Target, ribonuclease VapC22: MSEQFLVTDTHPLIYFFCNNQSRLSTKARRAFTAATETMTTVIYVPTPVIWEVAMLVEDKQITISEPFSDWIDELFQYKAIVPASFEVDTVKNYYGLNYHNDPFDRAIVATALQLDLPLISNDGKMHEHKPCKLFWD

Starting nanobody, numbered sequentially along the chain: QVKLQESGGGLVQPGGSLRLSCASSVPISSFLSVGWYRQAPGKQRELVAGINSRGSPFYADSVKGRFTISRDDAKNTVFLQMNSLTTEDTAVYYCNAISLEGGRPYNYWGQGTQVTVSS

This is the structural model for those sequences.
């Protein structure tokens, strides 16, 4: 049974919306397609993911054709693509995640834990340590 | 609170037609999507057809051209017209709706209606 509610990591979002869909698993690509085309899947985008995209654009590691603010506005025009705010309760979940030193990865996992939803990610450390439910294969 | 009630299932011969209804206790416009899934014995539940909040219908490849989804907003009802039925269409059909209320996700299922296609 396909999952109807998911959280995304940074790279799967980039792969889908920035013309690199071959890097997505079949399962992940179908989830993003369902969210954008049929609205039968809802995908939450953690605020730390948006922050990391901004950094990747600034560092020219990814290229987008429109200004960053417009790109974000267009992303959230998809009604089933929903921002997930980083809040005090998110920090409580962040505290105690000691599988990784990267604060962005920890903040993204903390968001998935707060929502109690699977995280779309193929990150090696996440799959090794399984700090939350994962969605890839 | 939100309730989905299916009706219109039954026994039909191959090549026949059925029309399923899903009546909602709330307006259809309040959902991101509403539609139909089906589950045959021993199989996973699969998407059949639906309509999203933009009014766009969508169909599984296996039913395209044979099934038509529609909605009647005044009656808070979604319909699935099923034509040219085959034995592979035998399943329990479930109405499903997804909503976001204040950013919170809600998933609603009906109890299901049996469709049996047999010669």
């Amino acid at each position: 049974m396909s999952e109807q509610f998911l959280v995304t990591d940074t790279h799967p979002l980039i792969y889908f919306f920035c013309n690199n869909q071959s890097r997505l698993s079949t399962k992940a690509r179908r989830a993003f397609t369902a969210a954008t085309e049929t609205m039968t899947t809802v995908i939450y985008v953690p605020t730390p993911v948006i922050w990391e995209v901004a950094m990747l654009v600034e560092d020219k590691q990814i290229t987008i054709s429109e200004p960053f603010s417009d790109w974000i506005d267009e992303l959230f025009q998809y009604k089933a693509i929903v921002p997930a705010s980083f809040e005090v309760d998110t920090v409580k979940n962040y505290y105690g995640l000691n599988y990784h030193n990267d604060p962005f990865d920890r903040a993204i996992v903390a968001t998935a834990l707060q929502l109690d939803l699977p995280l779309i990610s193929n990150d090696g450390k996440m799959h090794e340590h399984k700090p939350c439910k994962l969605f890839w294969d | 609170q939100v309730k989905l009630q299916e009706s219109g299932g039954g026994l039909v011969q191959p090549g026949g037609s059925l029309r399923l209804s899903c009546a909602s206790s709330v307006p259809i416009s309040s959902f991101l999507s509403v539609g139909w899934y089906r589950q045959a014995p021993g199989k996973q539940r699969e998407l059949v057809a639906g309509i999203n909040s933009r009014g766009s219908p969508f169909y599984a490849d296996s039913v395209k051209g044979r099934f038509t989804i529609s909605r009647d907003d005044a009656k808070n009802t979604v319909f699935l017209q099923m034509n040219s039925l085959t034995t592979e269409d035998t399943a329990v059909y479930y109405c499903n709706a997804i909503s976001l209320e204040g950013g919170r996700p809600y998933n609603y299922w009906g109890q299901g209606t049996q469709v049996t296609v047999s010669s």

All structures and binding outcomes here were predicted from modelled interfaces rather than measured.

## Variant 1: S53D

The S53D variant was predicted to bind far less strongly than the starting nanobody, its parent sequence. Ser53, in CDR2, had only grazed target Met39 and Lys79, and with aspartate there no reliable binding pose emerged. Placing a charge beside the nonpolar methionine may have cost more than any attraction to the lysine repaid.

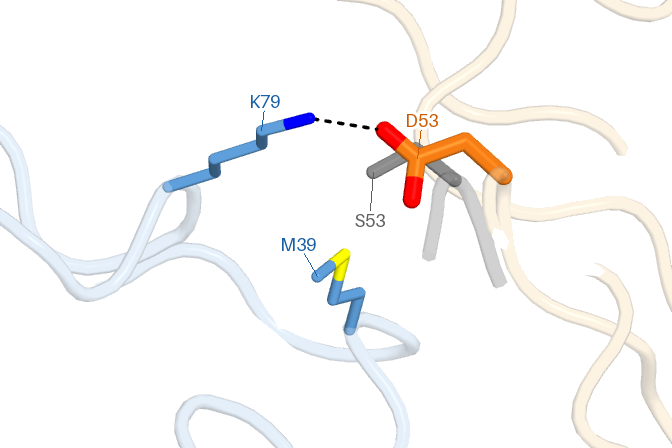
S53D beside target Met39 and Lys79, with the old side chain in gray, the new one in orange and target residues in blue. These views use one predicted model apiece and draw its polar contacts as dashes; some don't hold up in repeat predictions, and the text doesn't count them.

## Variant 2: S33V, G103L, N107D

Introducing S33V, G103L and N107D gave a steep decline in predicted binding. All three positions had made hydrogen bonds: CDR1 Ser33 to the backbone of target Met39, the backbone of CDR3 Gly103 to target Tyr44, and CDR3 Asn107 to target Gln4. Valine lacks serine's hydroxyl, but with no dependable model of the complex, the loss could not be assigned to one mutation.

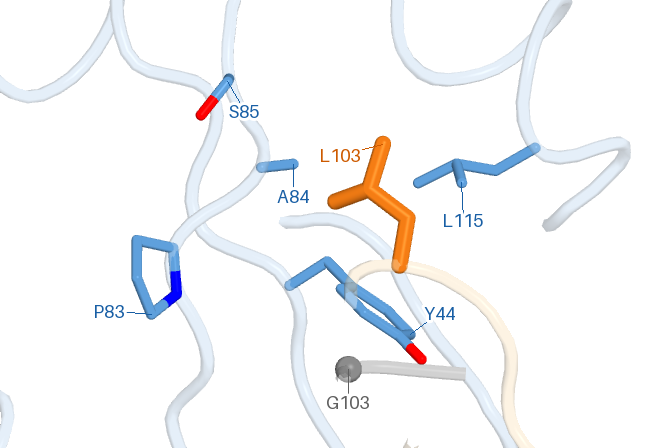
G103L with target Tyr44, Pro83, Ala84, Ser85 and Leu115.

## Variant 3: L32P, R54K, F58T

The variant with L32P, R54K and F58T was expected to bind much more weakly than the parent sequence. CDR1 Leu32 had rested against target Met39, Lys79 and Ala80. In CDR2, Arg54 had lain against target Met39, and Phe58 had covered target Thr38 and Thr40. The variant's placement was uncertain, though losing two large hydrophobic side chains was a plausible cause.

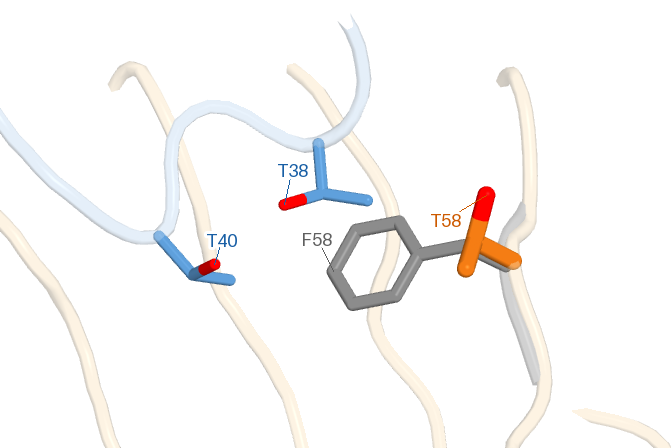
F58T near target Thr38 and Thr40, with the variant overlaid on the parent's pose.

## Variant 4: L32P, R54Q, Y106H

Under L32P, R54Q and Y106H, the modelled interaction was strongly disfavoured, and no convincing complex formed. CDR3 Tyr106 had only brushed target Phe5, so the fuller contacts of binder Leu32 and Arg54 with target Met39 seemed the likelier losses. Proline may also have distorted CDR1.

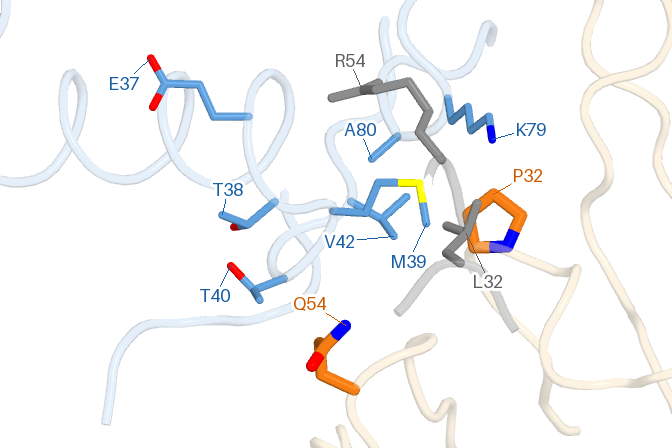
L32P and R54Q with target Glu37, Met39, Lys79, Ala80 and their neighbours.

## Variant 5: S33R, I98F, R104G

Relative to the parent sequence, S33R, I98F and R104G made the predicted interaction much weaker. In CDR3, Ile98 had nestled among target Gln4, Phe5 and Thr40, while Arg104 had hardly reached target Tyr44. The new contacts could not be established, but the bulkier residues at binder positions 33 and 98 may have crowded sites that already met the target closely.

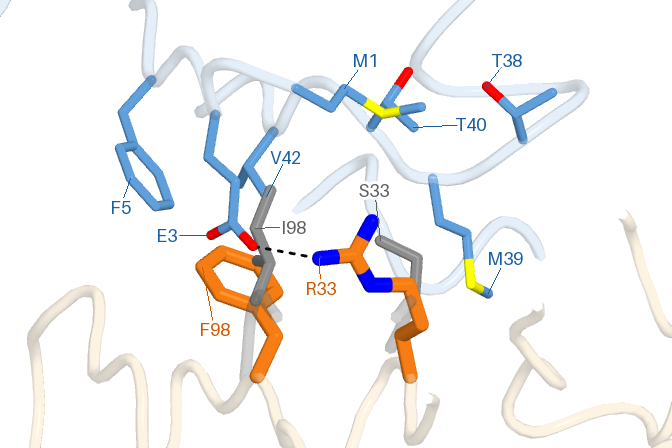
I98F and S33R among target residues including Phe5, Met39 and Thr40.

## Variant 6: P105G

Once the binder acquired P105G, the complex was predicted to be more stable. CDR3 Pro105 had leaned on target Phe5 and Tyr44. Glycine gave up that packing and made a backbone hydrogen bond to target Tyr44, while binder Leu100 gained contact with target Val82. Unlike proline, glycine has a backbone NH and bends freely, which may have let the loop settle along the target's strands. P105G was carried forward.

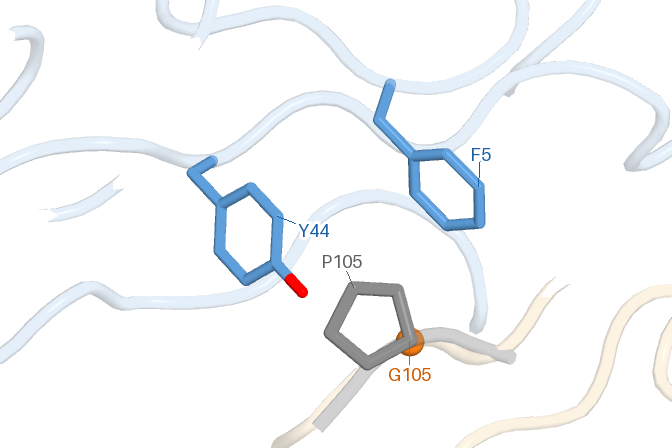
P105G beside target Phe5 and Tyr44.

## Variant 7: S33V, I98K, L100I

The variant with S33V, I98K and L100I was predicted to bind far less strongly than the new parent sequence, and its pose was unreliable. Possible causes included the lost hydroxyl of binder Ser33, a charge where binder Ile98 had met target Phe5, and a differently branched side chain facing target Val82.

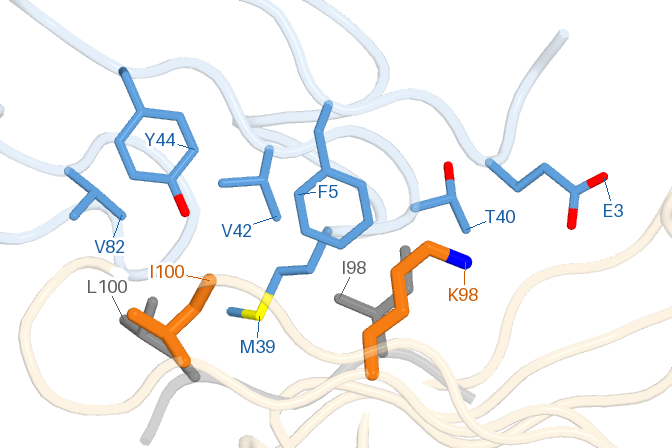
I98K and L100I with target residues including Phe5, Thr40, Tyr44 and Val82.

## Variant 8: L32H, N52Q, L100Y

Introducing L32H, N52Q and L100Y brought a large drop in computed binding. CDR2 Asn52 had hydrogen-bonded to the backbone of target Glu37, a spacing that the longer glutamine may not have matched. Both binder leucines also gave way to more polar rings. No trustworthy structure was obtained to distinguish these effects.

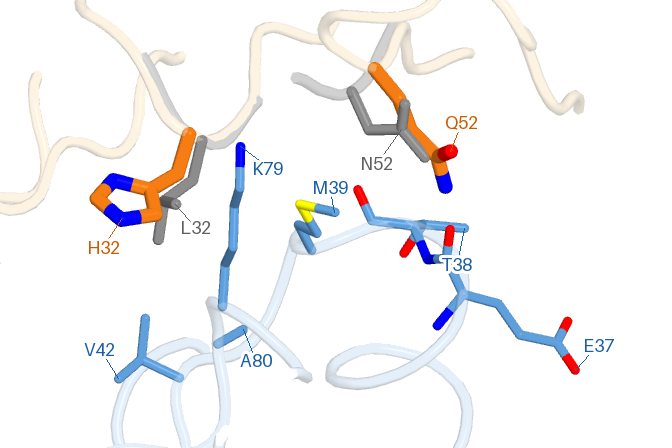
L32H and N52Q overlaid on the parent's pose, near target Glu37, Met39, Lys79 and Ala80.

## Variant 9: L100S

Compared with the parent sequence, the L100S variant was expected to bind much more weakly. CDR3 Leu100 had packed against target Val82, whereas serine only skimmed target Tyr44 and Val82. This single mutation suggested that a small polar side chain could not adequately cover the hydrophobic patch.

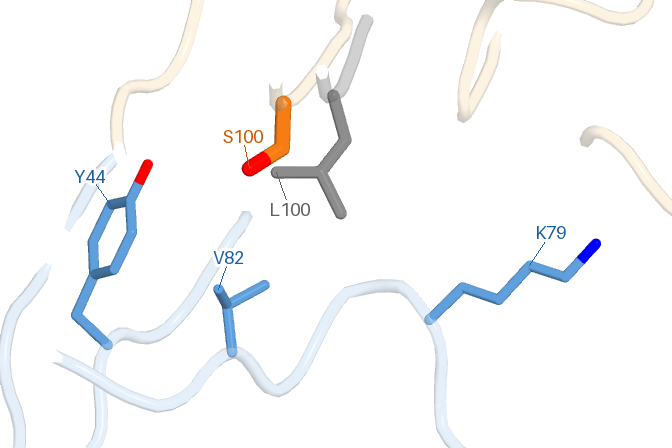
L100S with target Tyr44, Lys79 and Val82.

## Variant 10: R54L, N96H, N107E

Under R54L, N96H and N107E, the predicted interaction was essentially unaffected, and the parent sequence was retained. Binder Leu54 still touched target Met39 but lacked arginine's hydrogen bond to the backbone of target Glu37. Both CDR3 asparagines' hydrogen bonds to target Gln4 also vanished: His96 scarcely reached it, while Glu107 lay against it and target Phe5. These bonds seemed dispensable, unless gains from the new side chains masked their loss.

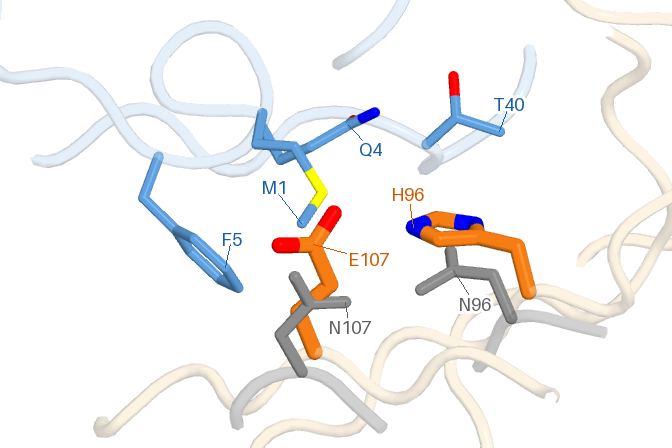
N107E and N96H with target Met1, Gln4, Phe5 and Thr40.

## Variant 11: S33T, G105W, Y106L

Relative to the parent sequence, S33T, G105W and Y106L made the computed interaction far weaker and left the pose in doubt. Tryptophan may have been too large for the spot where the backbone of binder Gly105 bonded to target Tyr44. Binder Thr33 kept a hydroxyl, but its extra methyl could have crowded target Met39.

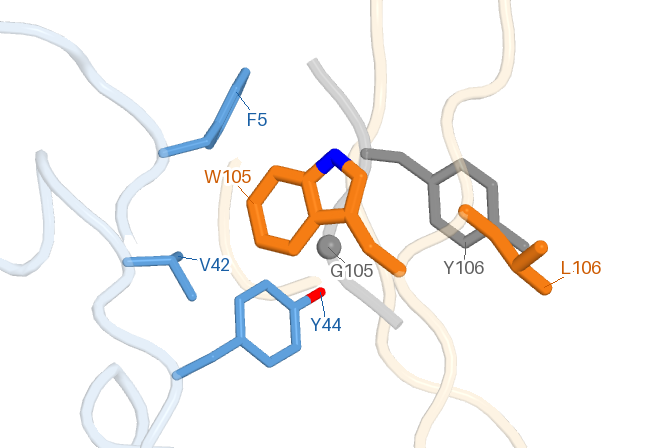
G105W and Y106L beside target Phe5, Val42 and Tyr44.

## Variant 12: R54Y, G105M, N107L

With R54Y, G105M and N107L in the binder, the complex was predicted to be much less stable. The replaced residues had hydrogen-bonded to target Glu37, Tyr44 and Gln4, respectively. Losing the flexible glycine was again a possible cause, although the variant could not be placed well enough to tell.

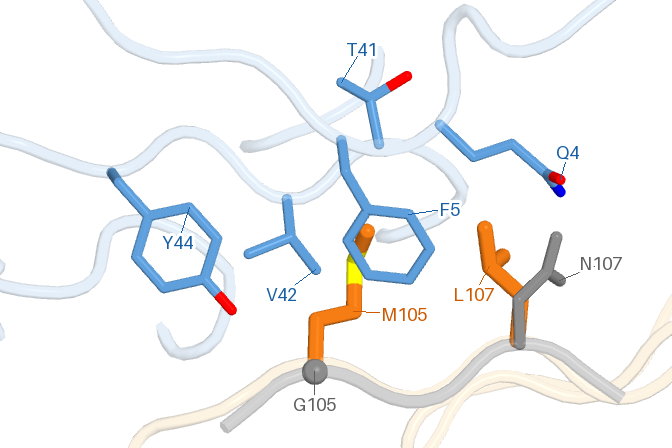
G105M and N107L overlaid on the parent's pose, near target Gln4, Phe5 and Tyr44.

## Variant 13: L32Q

The L32Q variant was predicted to bind far less strongly. Where binder Leu32 had fitted against target Met39, Lys79 and Ala80, glutamine made only glancing contact with the first two. New contacts from binder Leu100 to target Val42 and binder Trp109 to target Met1 did not compensate. Glutamine is close to leucine in size, so its polarity or unbranched shape was probably responsible.

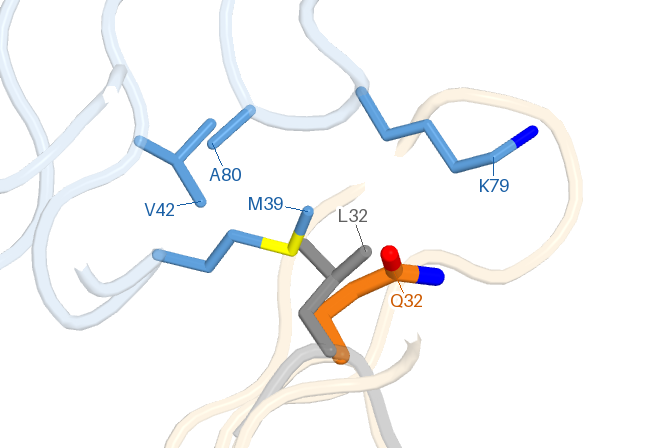
L32Q with target Met39, Val42, Lys79 and Ala80.

## Variant 14: L32W, I98V

Introducing L32W and I98V produced a sharp fall in predicted binding, with no well-defined pose. Both mutations kept hydrophobic character, which suggested that shape mattered too. Tryptophan may have overfilled the site by target Ala80, or valine may have left a gap by target Phe5.

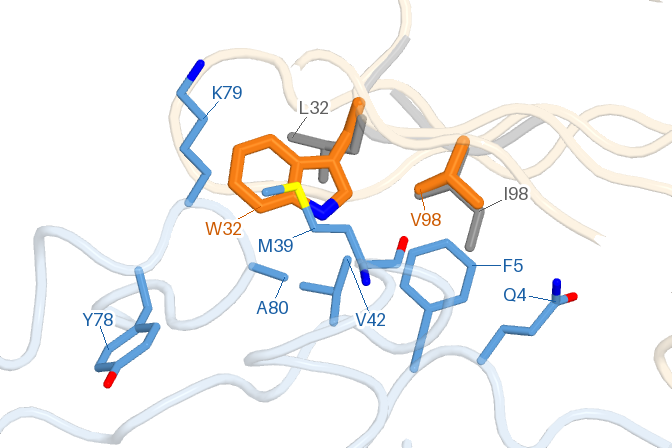
L32W and I98V overlaid on the parent's pose, near target Gln4, Phe5, Met39, Lys79 and Ala80.

## Variant 15: S53A, S56E

The variant with S53A and S56E was expected to bind more tightly than the parent sequence. In CDR2, Ala53 settled against target Met39, which serine had only grazed. Glu56 just reached target Glu37, where serine had made no lasting contact. A methyl group against methionine seemed a likelier benefit than two acids meeting, but neither mutation was tested alone. Both were carried forward.

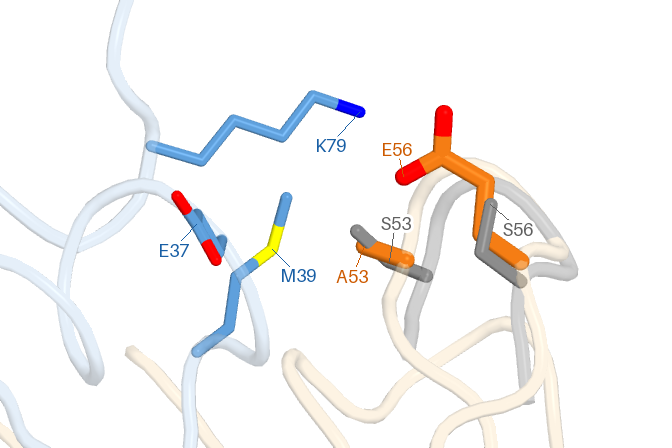
S53A and S56E with target Glu37, Met39 and Lys79.

## Variant 16: V34I, R54Y, N107T

Under V34I, R54Y and N107T, the modelled interaction was favoured, and all three joined the parent sequence. Binder Tyr54 gave up arginine's hydrogen bonds to the backbone of target Thr36 and Glu37, kept contact with target Met39 and added target Lys79. Its ring plausibly suited the nonpolar stretches of those two side chains.

Binder Thr107 preserved the hydrogen bond to target Gln4 and the contact with target Phe5, while CDR1 position 34 had no steady contact before or after. Elsewhere, binder Ala53 gained packing against target Lys79, and framework Tyr37 lost its hydrogen bond to target Gln4. R54Y had also appeared in variant 12, so its value could not be judged apart from the accompanying mutations.

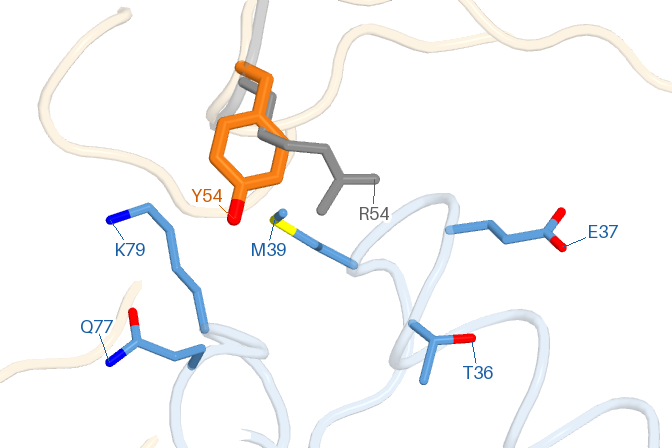
R54Y with target Thr36, Glu37, Met39, Gln77 and Lys79.

## Variant 17: L32N, L100Y, T107K

Relative to the parent sequence, L32N, L100Y and T107K made the predicted interaction much weaker. Binder Asn32 touched target Met39 instead of Lys79 and Ala80, and binder Ala53 also lost target Lys79. Binder Lys107 stayed against target Phe5 but made no bond to target Gln4. These losses apparently outweighed the added contacts: binder Tyr100 reached target Tyr44 as well as Val82, and binder Ser33 and Ile98 gained target Thr40 and Thr41, respectively.

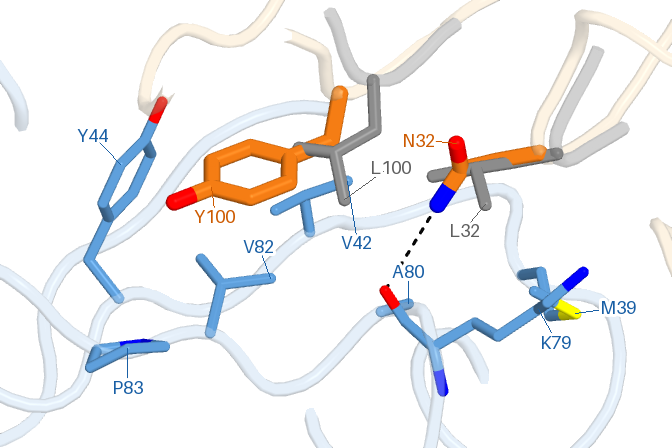
L32N and L100Y with target residues including Met39, Tyr44, Lys79, Ala80 and Val82.

## The resulting design

Variant 16 was the best overall, carrying V34I, S53A, R54Y, S56E, P105G and N107T. Its interface was modelled with confidence, and it was predicted to bind far better than the starting nanobody.

Final sequence: QVKLQESGGGLVQPGGSLRLSCASSVPISSFLSIGWYRQAPGKQRELVAGINAYGEPFYADSVKGRFTISRDDAKNTVFLQMNSLTTEDTAVYYCNAISLEGGRGYTYWGQGTQVTVSS

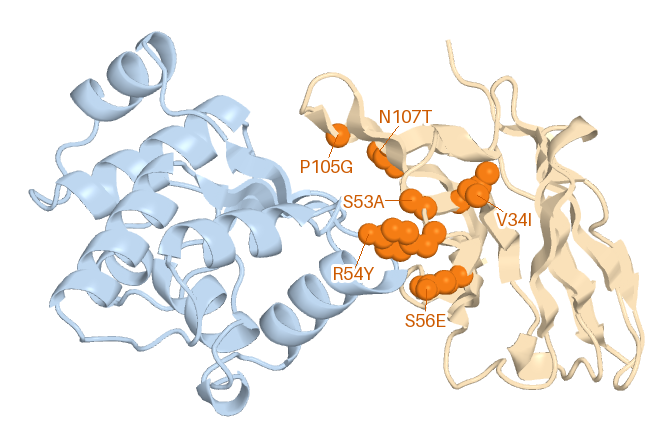
The final complex, with the target in pale blue, the binder in pale orange and the mutated side chains as orange spheres.

## What VapC22 wanted from a binder

The predictions favoured well-fitted nonpolar side chains on two target surfaces. Binder Leu32, Ala53 and Tyr54 covered the loop patch of target Met39, Lys79 and Ala80, with binder Phe58 on target Thr38 and Thr40. Binder Ile98 and Leu100 met the target's strands at Phe5 and Val82. Single mutations gave the clearest support to leucine at binder positions 32 and 100, and to glycine at 105, whose backbone bonded to target Tyr44.

Short polar residues supplied further hydrogen bonds, from binder Ser33 and Asn52 to the target backbone at Met39 and Glu37, and from binder Asn96 and Thr107 to target Gln4. The Gln4 bonds appeared more negotiable.

The predictions argued against polar replacements for either leucine and against aspartate at binder position 53. Variants that replaced binder Ser33, Asn52, Phe58 or Ile98, or put a large side chain at 105, also fared poorly, though those changes were only tested alongside other mutations.